A glycine sits partway along a helix of this target, a thermonuclease family protein from the Rhizobium/Agrobacterium group. Having no side chain, it leaves a shallow dip among larger neighbors, and loops rich in charged residues complete the site.

Target sequence: MTAFAVISLIVNSTAAHTTKVKPSQIIRNCETGNRTTCVVHGDTIWLDGHKIRIADIDTPDVRRPKCASELSLGIKATGRLMELINDGPFELQAWSGREKDRYGRNLRVLVRDGRRLGDILVSEGFARTWSGTREPWC

The starting minibinder, 65 residues long: QFNLTDEEIFYKEAKFFISRPPGVKNAGKNAKIYLEEFIKKYPNSKYIKELKELYEKKKKEYEKQ

Predicted complex (target, then binder):
């Protein structure tokens, strides 16, 4: 709904720049009953029916891992992301000029108190800073 | 390639939460939630006995802080 829109892109900027997320209930993995708001992987979540790629990081795969260590680390990354997002309110911020990836996922950065949650995952060894391409975990 | 079932993945996730040390924020609360949700989802799972035993061991640690 940006059709009037060059000037109204500036007016519509609150939705595009920062969205505040206050979980009213614990956000769980997508194996639970709530599939509209849930965690898919350490770098992918659903929020209110919108699939979000956490664009500043990459995490190991849990569905089709290439090796046992990728699976193990991917489980930990997923669990740690769930802890971080449930720890309190956070913000969704736009990623670098692109709204969606080629799969239709919303590209966002998760921020709390001025710090990217993805940076926490990287510092703890559960994620890598996104380099522009997915690198192997094994 | 690995092709784990949804049950096996959820078991590993539940085990992660049940295994968190007591100093982690909400460790005891999350351990209880993920045990209960695993049992609700997979009430006949072969993993329930292991997860319950782990939870009871860790619950004592959470109560001691």
């Amino acid at each position: 709904m940006t059709a009037f829109a060059v000037i109204s892109l500036i007016v519509n900027s609150t939705a595009a720049h920062t969205t505040k997320v206050k979980p009213s209930q614990i956000i769980r993995n997508c194996e639970t009953g709530n599939r509209t708001t849930c965690v898919v992987h350490g770098d992918t979540i659903w929020l209110d029916g919108h699939k979000i790629r956490i664009a500043d990081i990459d995490t190991p795969d849990v569905r089709r891992p290439k090796c046992a260590s990728e699976l193990s680390l991917g489980i930990k990354a997923t669990g740690r992301l769930m802890e971080l997002i449930n720890d309190g309110p956070f913000e969704l911020q736009a990623w670098s000029g692109r709204e969606k990836d080629r799969y239709g996922r919303n590209l966002r950065v998760l921020v709390r108190d001025g710090r990217r949650l993805g940076d926490i995952l990287v510092s703890e060894g559960f994620a890598r800073t996104w380099s522009g391409t997915r690198e192997p975990w094994c | 390639q690995f092709n784990l079932t949804d049950e096996e993945i959820f078991y590993k996730e539940a085990k992660f939460f049940i295994s968190r040390p007591p100093g982690v924020k909400n460790a005891g609360k999350n351990a209880k939630i993920y045990l209960e949700e695993f049992i609700k989802k997979y009430p006949n799972s072969k993993y329930i006995k292991e997860l319950k035993e782990l939870y009871e061991k860790k619950k004592k640690e959470y109560e001691k802080q």

In the starting complex, the binder's first helix lays Phe16 and Phe17 against that glycine, Gly79. Its N-terminal loop lies beside target Pro65, and its second helix reaches target Arg28.

Every structure here is computed, and every effect on binding is a judgment from a predicted interface rather than a measurement. Each design makes substitutions in the template, meaning the best binder so far.

## Design 1: Phe2, Lys25 and Lys41

How does the binder fare with phenylalanine 2 to valine, lysine 25 to histidine and lysine 41 to arginine?

Result: It is predicted to fare worse. Val2 gains a backbone hydrogen bond with target Pro65 but loses Ala68 and Leu71. His25 makes a hydrogen bond to target Asp87 in place of a salt bridge, while Arg41 adds a salt bridge with target Glu31. The losses may outweigh the gains, though no single substitution can be blamed.

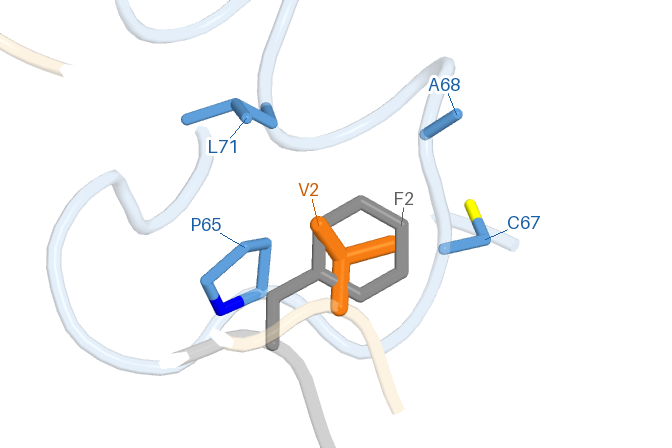
Phenylalanine 2 to valine, with the old side chain gray, the new one orange, and target Pro65, Cys67, Ala68 and Leu71 blue. Here and below, any dashes link polar atoms that lie close in one sampled model; some don't hold up in repeat predictions, and the text doesn't count them.

## Design 2: Phe2 and Phe16

Is the binder improved by phenylalanine 2 to leucine and phenylalanine 16 to leucine?

Result: It appears not; predicted binding worsens sharply. In the template, Phe2 rests on target Pro65, Cys67, Ala68 and Leu71, and Phe16 on target Lys76 and Gly79. The variant cannot be placed reliably, so its contacts are unknown.

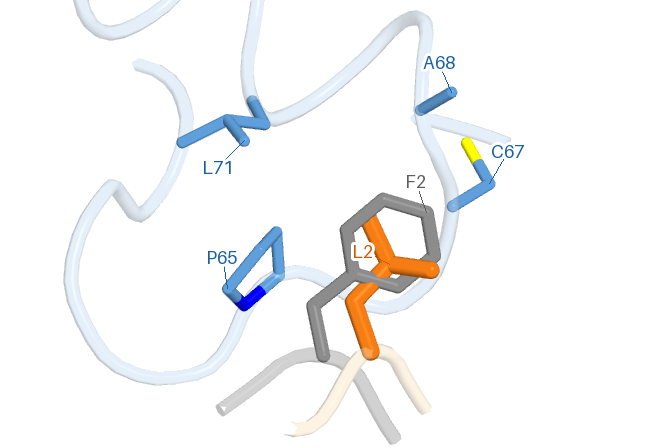
Phenylalanine 2 to leucine, near target Pro65 and Leu71.

## Design 3: Phe16

Does binding drop with phenylalanine 16 to leucine alone?

Result: Yes, it drops steeply in the prediction. This substitution is enough to leave the binding position uncertain. A flat aromatic ring probably covers the dip at target Gly79 better than a smaller, branched side chain.

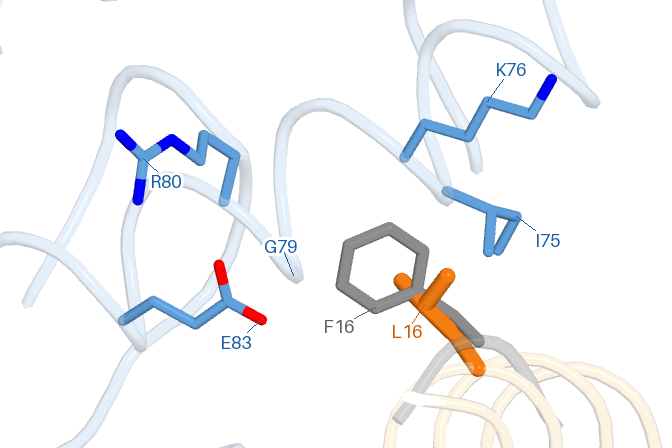
Phenylalanine 16 to leucine, facing target Lys76 and Gly79.

## Design 4: Phe17

How does phenylalanine 17 to tyrosine compare with the template?

Result: Its computed binding is far worse. Tyr17 stays on target Gly79 and Met82 and hydrogen bonds to the Gly79 backbone, but loses Glu83. Elsewhere, binder Glu37 parts from target Arg28. Making room for the hydroxyl may disturb the wider fit.

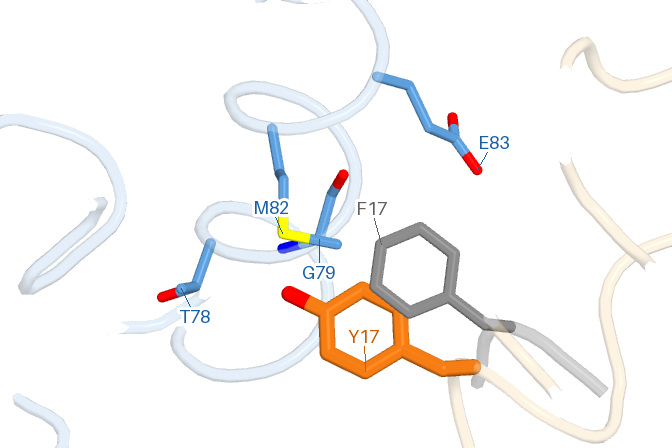
Phenylalanine 17 to tyrosine, with target Gly79, Met82 and Glu83.

## Design 5: Asp6

Does aspartate 6 to tyrosine improve the binder?

Result: It appears not; predicted binding hardly changes. Tyr6 still touches target Glu31. It gives up a salt bridge with target Arg63 but also removes a negative charge beside Glu31, and the two effects may cancel.

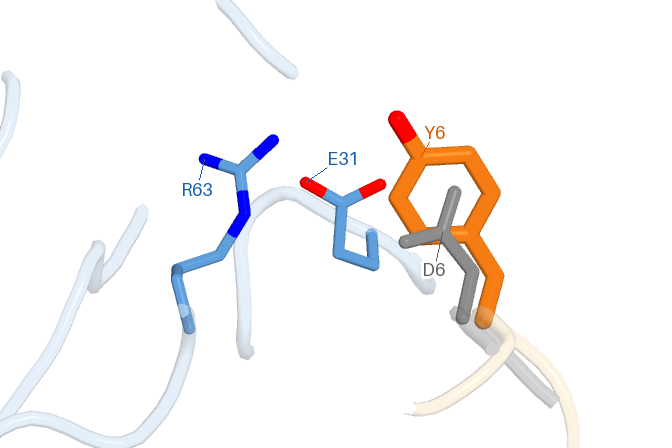
Aspartate 6 to tyrosine, near target Glu31 and Arg63.

## Design 6: Glu13, Arg20 and Tyr34

Does binding fall with glutamate 13 to methionine, arginine 20 to asparagine and tyrosine 34 to histidine?

Result: Yes, a large fall is predicted. In the template, Glu13 hydrogen bonds to target Asn29, Arg20 pairs with target Glu83, and Tyr34 only grazes the surface. No dependable complex emerges for the variant, and the three effects cannot be separated.

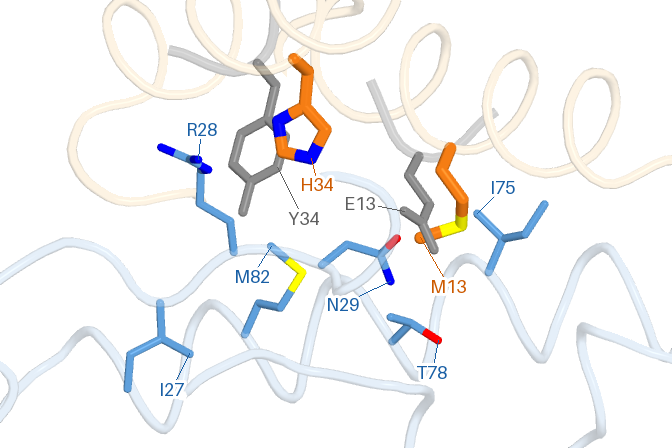
Glutamate 13 to methionine and tyrosine 34 to histidine, near target Asn29, Ile75 and Met82.

## Design 7: Glu37

How does the glutamate 37 to methionine variant fare?

Result: Much worse, by prediction. Met37 still lies against target Arg28 but cannot form the salt bridge that glutamate makes. In this template, the charge seems to matter more than the packing.

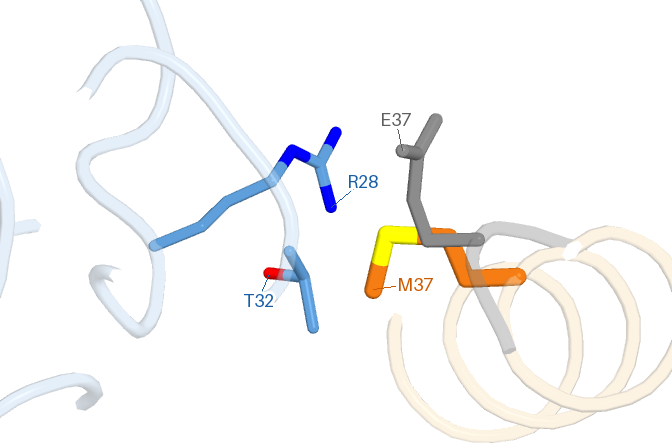
Glutamate 37 to methionine, beside target Arg28 and Thr32.

## Design 8: Leu4 and Glu13

Is the binder better with leucine 4 to alanine and glutamate 13 to proline?

Result: Apparently not; modelled binding worsens. Ala4 no longer reaches target Leu71, and Pro13 touches target Ile75 and Lys76 without the hydrogen bond to Asn29. The whole binder shifts, taking its Asp6 and Ile9 away from target Arg63. Lost packing and proline's tendency to distort helices could both contribute.

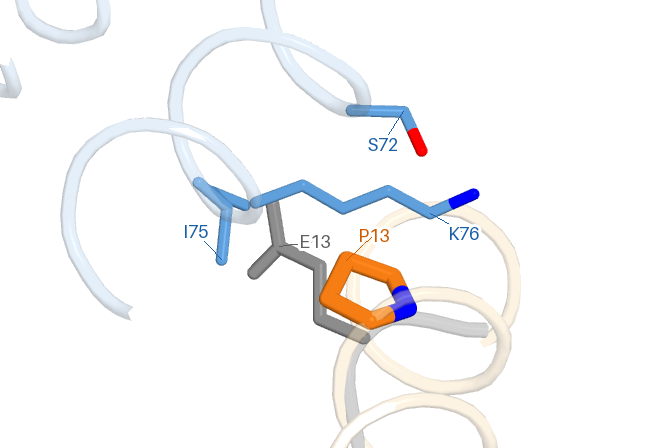
Glutamate 13 to proline near target Ser72, Ile75 and Lys76, with the old binder overlaid on the new pose.

## Design 9: Ile9, Phe10 and Tyr34

Does binding weaken with isoleucine 9 to aspartate, phenylalanine 10 to methionine and tyrosine 34 to histidine?

Result: Yes, it is expected to weaken greatly. The template sets Ile9 against target Arg63 and Phe10 against target Asn29 and Glu31. That packing may be disrupted, but the variant's placement is too uncertain to tell.

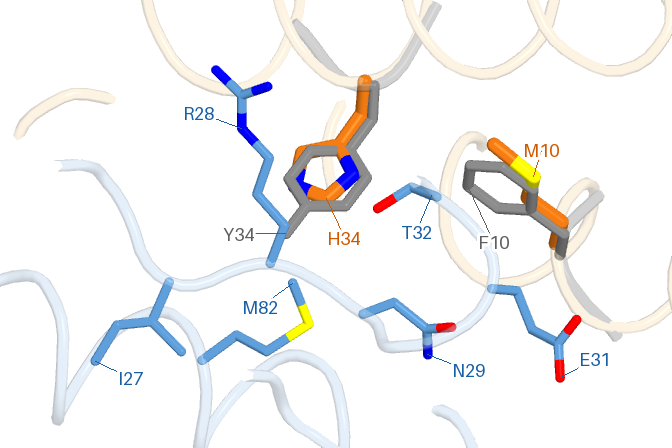
Tyrosine 34 to histidine and phenylalanine 10 to methionine, near target Arg28, Asn29 and Glu31.

## Design 10: Phe2, Leu4 and Arg20

How do phenylalanine 2 to tryptophan, leucine 4 to isoleucine and arginine 20 to lysine fare together?

Result: They are predicted to fare worse. Trp2 trades target Leu71 for Lys66, Ile4 keeps its contact with target Leu71, and Lys20 preserves the salt bridge with target Glu83. These modest changes do not clearly explain the decline.

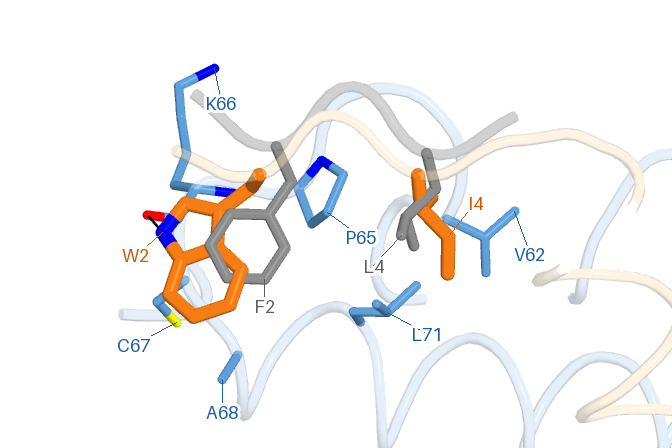
Phenylalanine 2 to tryptophan and leucine 4 to isoleucine, with target Pro65, Lys66 and Leu71.

## Design 11: Ile9 and Phe10

Do isoleucine 9 to aspartate and phenylalanine 10 to histidine help?

Result: It appears not; computed binding is far weaker. Aspartate might seem a natural partner for target Arg63, yet neither design containing Asp9 yields a trustworthy complex. Both also replace binder Phe10, so the inferred preference for the original hydrophobic residues applies to the pair.

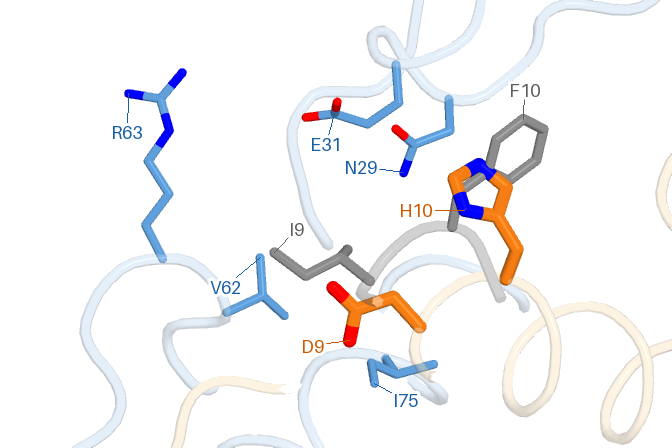
Isoleucine 9 to aspartate and phenylalanine 10 to histidine, near target Asn29, Glu31 and Arg63.

## Design 12: Lys25

Does binding drop with lysine 25 to arginine?

Result: Yes, predicted binding drops. Arg25 touches target Asp87 without forming lysine's salt bridge, and binder Phe17 and Glu37 each lose some packing. The charge is the same, so side chain geometry probably matters here.

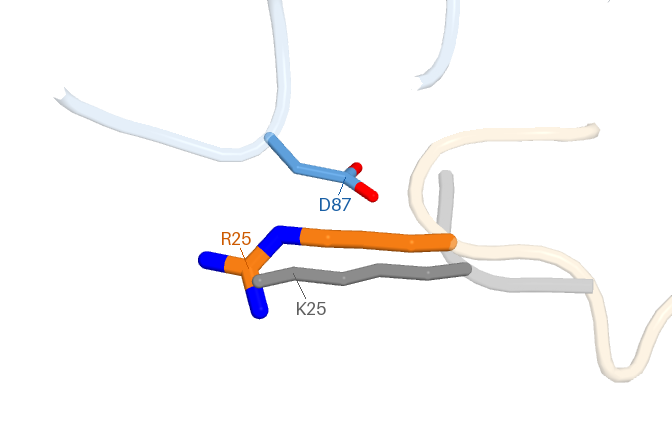
Lysine 25 to arginine, beside target Asp87.

## Design 13: Phe2 and Leu4

How does the binder fare with phenylalanine 2 to leucine and leucine 4 to valine?

Result: It is predicted to fare better. Leu2 and Val4 gain backbone-to-backbone hydrogen bonds with target Pro65 and Arg63, respectively. Leu2 lets go of target Leu71, but Val4 keeps that contact and adds Pro65, while binder Gln1 meets target Arg64. Smaller hydrophobic side chains may let the two backbones draw together. Both substitutions enter the template.

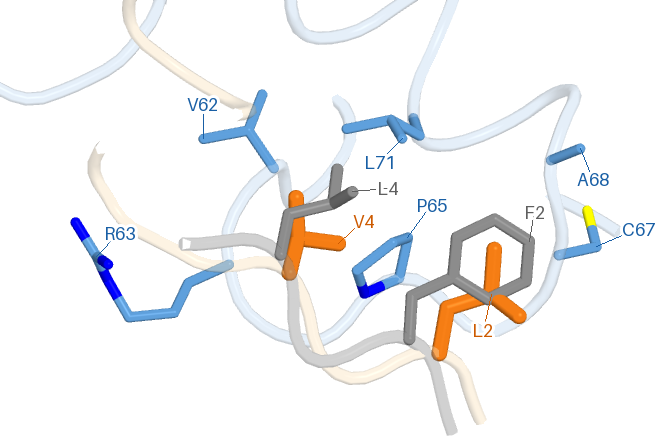
Phenylalanine 2 to leucine and leucine 4 to valine, along target Arg63, Pro65 and Leu71.

## Design 14: Arg20 and Tyr42

Is the new template improved by arginine 20 to tyrosine and tyrosine 42 to leucine?

Result: It appears not; modelled binding worsens severely. The new side chains cannot reproduce Arg20's salt bridge with target Glu83 or Tyr42's hydrogen bond to target Glu31. Either loss might explain why the binder finds no well-defined position.

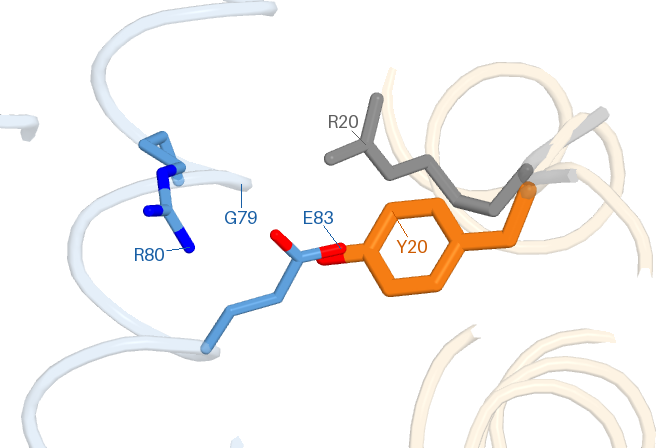
Arginine 20 to tyrosine near target Arg80 and Glu83, with the variant overlaid on the template's pose.

## Design 15: Ile33

Does isoleucine 33 to lysine reduce binding?

Result: Yes, the predicted reduction is large. Ile33 rests on target Arg28, whereas Lys33 only brushes target Ile26. Farther away, binder Asp6 and Ile9 lose their hold on target Arg63. A positive charge may be poorly tolerated so close to Arg28.

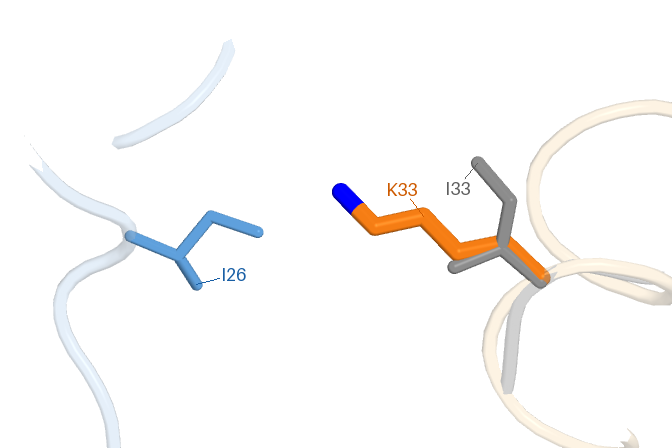
Isoleucine 33 to lysine near target Ile26, with the old binder overlaid on the new pose.

## Design 16: Lys12

How does lysine 12 to arginine compare with the template?

Result: Its computed binding is better. Both side chains lie on target Leu71 and Ile75, so the contacts do not explain the gain, though arginine's broad, flat end may cover them more fully. Arg12 is carried forward.

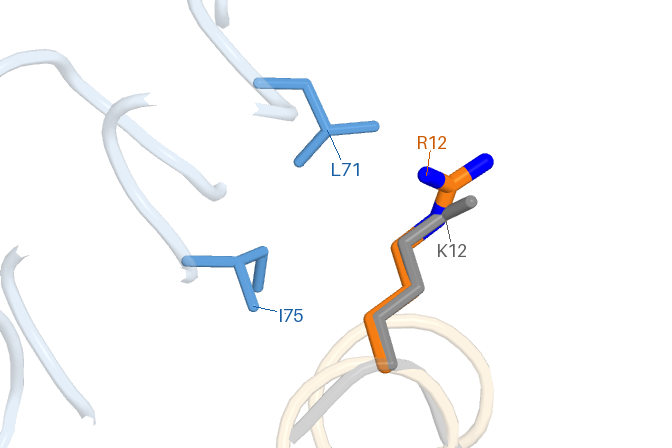
Lysine 12 to arginine, over target Leu71 and Ile75.

## Design 17: Gln1

Is the binder improved by glutamine 1 to asparagine?

Result: Apparently not; predicted binding stays about the same. Either amide side chain touches target Arg64, suggesting that the difference in length matters little. The template keeps Gln1.

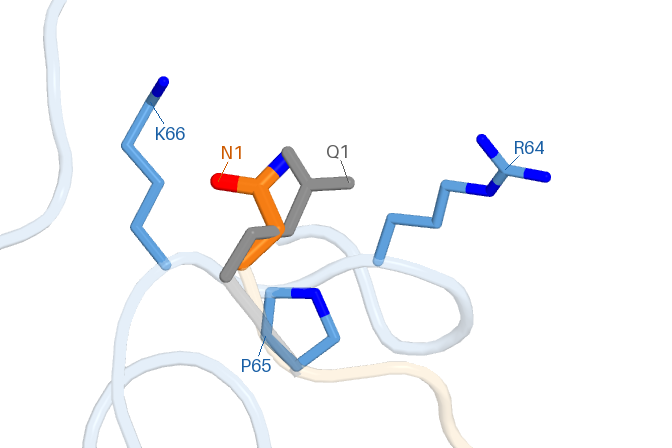
Glutamine 1 to asparagine, near target Arg64, Pro65 and Lys66.

## Design 18: Glu13, Phe16 and Ile33

Does binding drop with glutamate 13 to leucine, phenylalanine 16 to tryptophan and isoleucine 33 to tyrosine?

Result: No, it is predicted to climb. Leu13 exchanges the hydrogen bond to target Asn29 for packing, keeps Ile75 and adds Thr78 and Met82. Trp16 retains target Lys76, Gly79 and Glu83 and extends to Arg80, while Tyr33 stays on target Arg28.

Broader coverage of the target helix plausibly outweighs two losses: binder Glu37's salt bridge with Arg28 and binder Phe17's contact with Glu83. The three substitutions join the template together, and none can be credited alone.

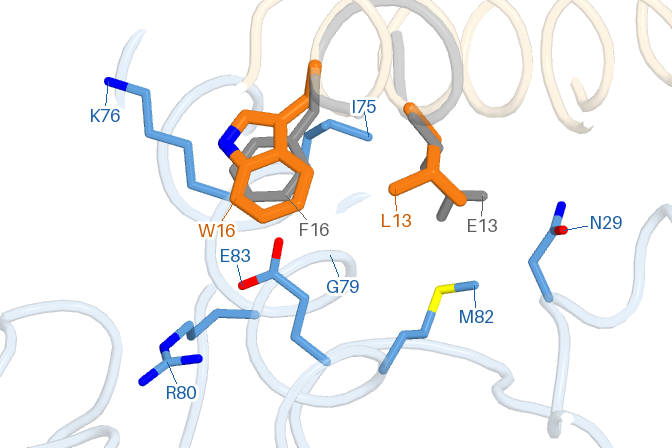
Phenylalanine 16 to tryptophan and glutamate 13 to leucine, against target Ile75, Gly79, Arg80 and Met82.

## Design 19: Arg12 and Lys25

How does the binder fare with arginine 12 to threonine and lysine 25 to histidine?

Result: Worse, according to the prediction. Thr12 keeps target Ile75 but misses Leu71, and His25 again replaces the salt bridge to target Asp87 with a hydrogen bond. Despite a few gains elsewhere, binder Val4 and Asp6 lose their polar bonds to target Arg63. Either substitution could be responsible, and neither is kept.

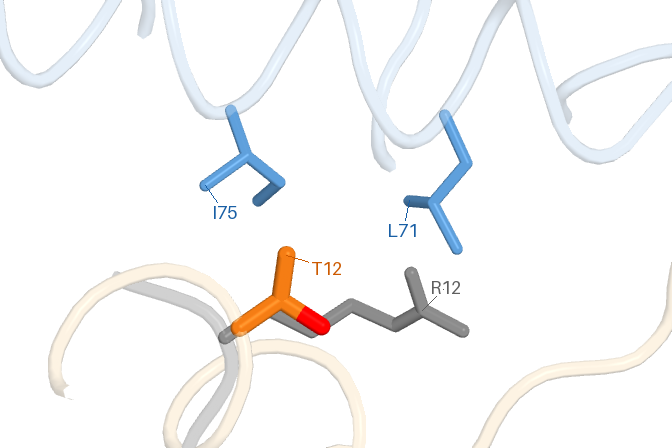
Arginine 12 to threonine, beside target Leu71 and Ile75.

## What this target wants

The best binder is design 18, whose confidently modelled interface is predicted to bind far better than the start. It carries the new residues Leu2, Val4, Arg12, Leu13, Trp16 and Tyr33.

Final sequence: QLNVTDEEIFYRLAKWFISRPPGVKNAGKNAKYYLEEFIKKYPNSKYIKELKELYEKKKKEYEKQ

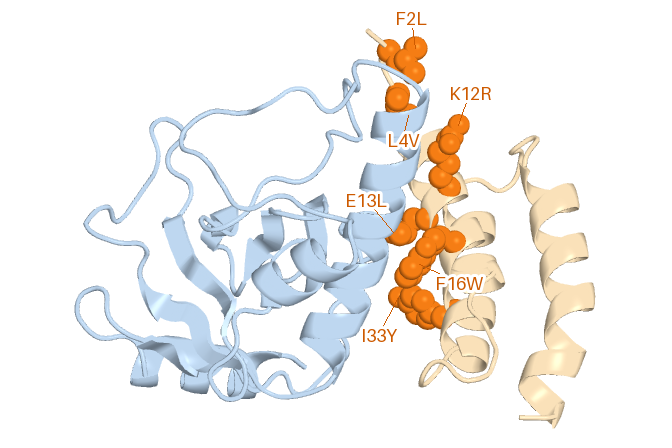
The final complex, with the target pale blue, the binder pale orange and the substituted side chains as orange spheres.

At the center, the predictions favor broad, largely nonpolar coverage of the target helix. Binder Trp16 and Phe17 supply aromatic rings over Gly79, Leu13 reaches target Ile75 and Met82, and the long Arg12 lies across target Leu71 and Ile75. The binder's hydrophobic Ile9 and Phe10 appear worth keeping as a pair.

At the edges, they favor moderately sized aliphatic residues at binder positions 2 and 4, with backbone hydrogen bonds to target Pro65 and Arg63. They also favor an uncharged residue at position 33 against target Arg28, and salt bridges from binder Arg20 and Lys25 to target Glu83 and Asp87, although Arg20 is never changed alone. Binder positions 1 and 6 each tolerate the one alternative tried.

The substitutions to avoid, each predicted to weaken binding on its own, are leucine at 16, tyrosine at 17, arginine at 25, lysine at 33 and methionine at 37. That last preference may depend on context, since the final binder keeps Glu37 but sets it against target Thr32, without its original salt bridge.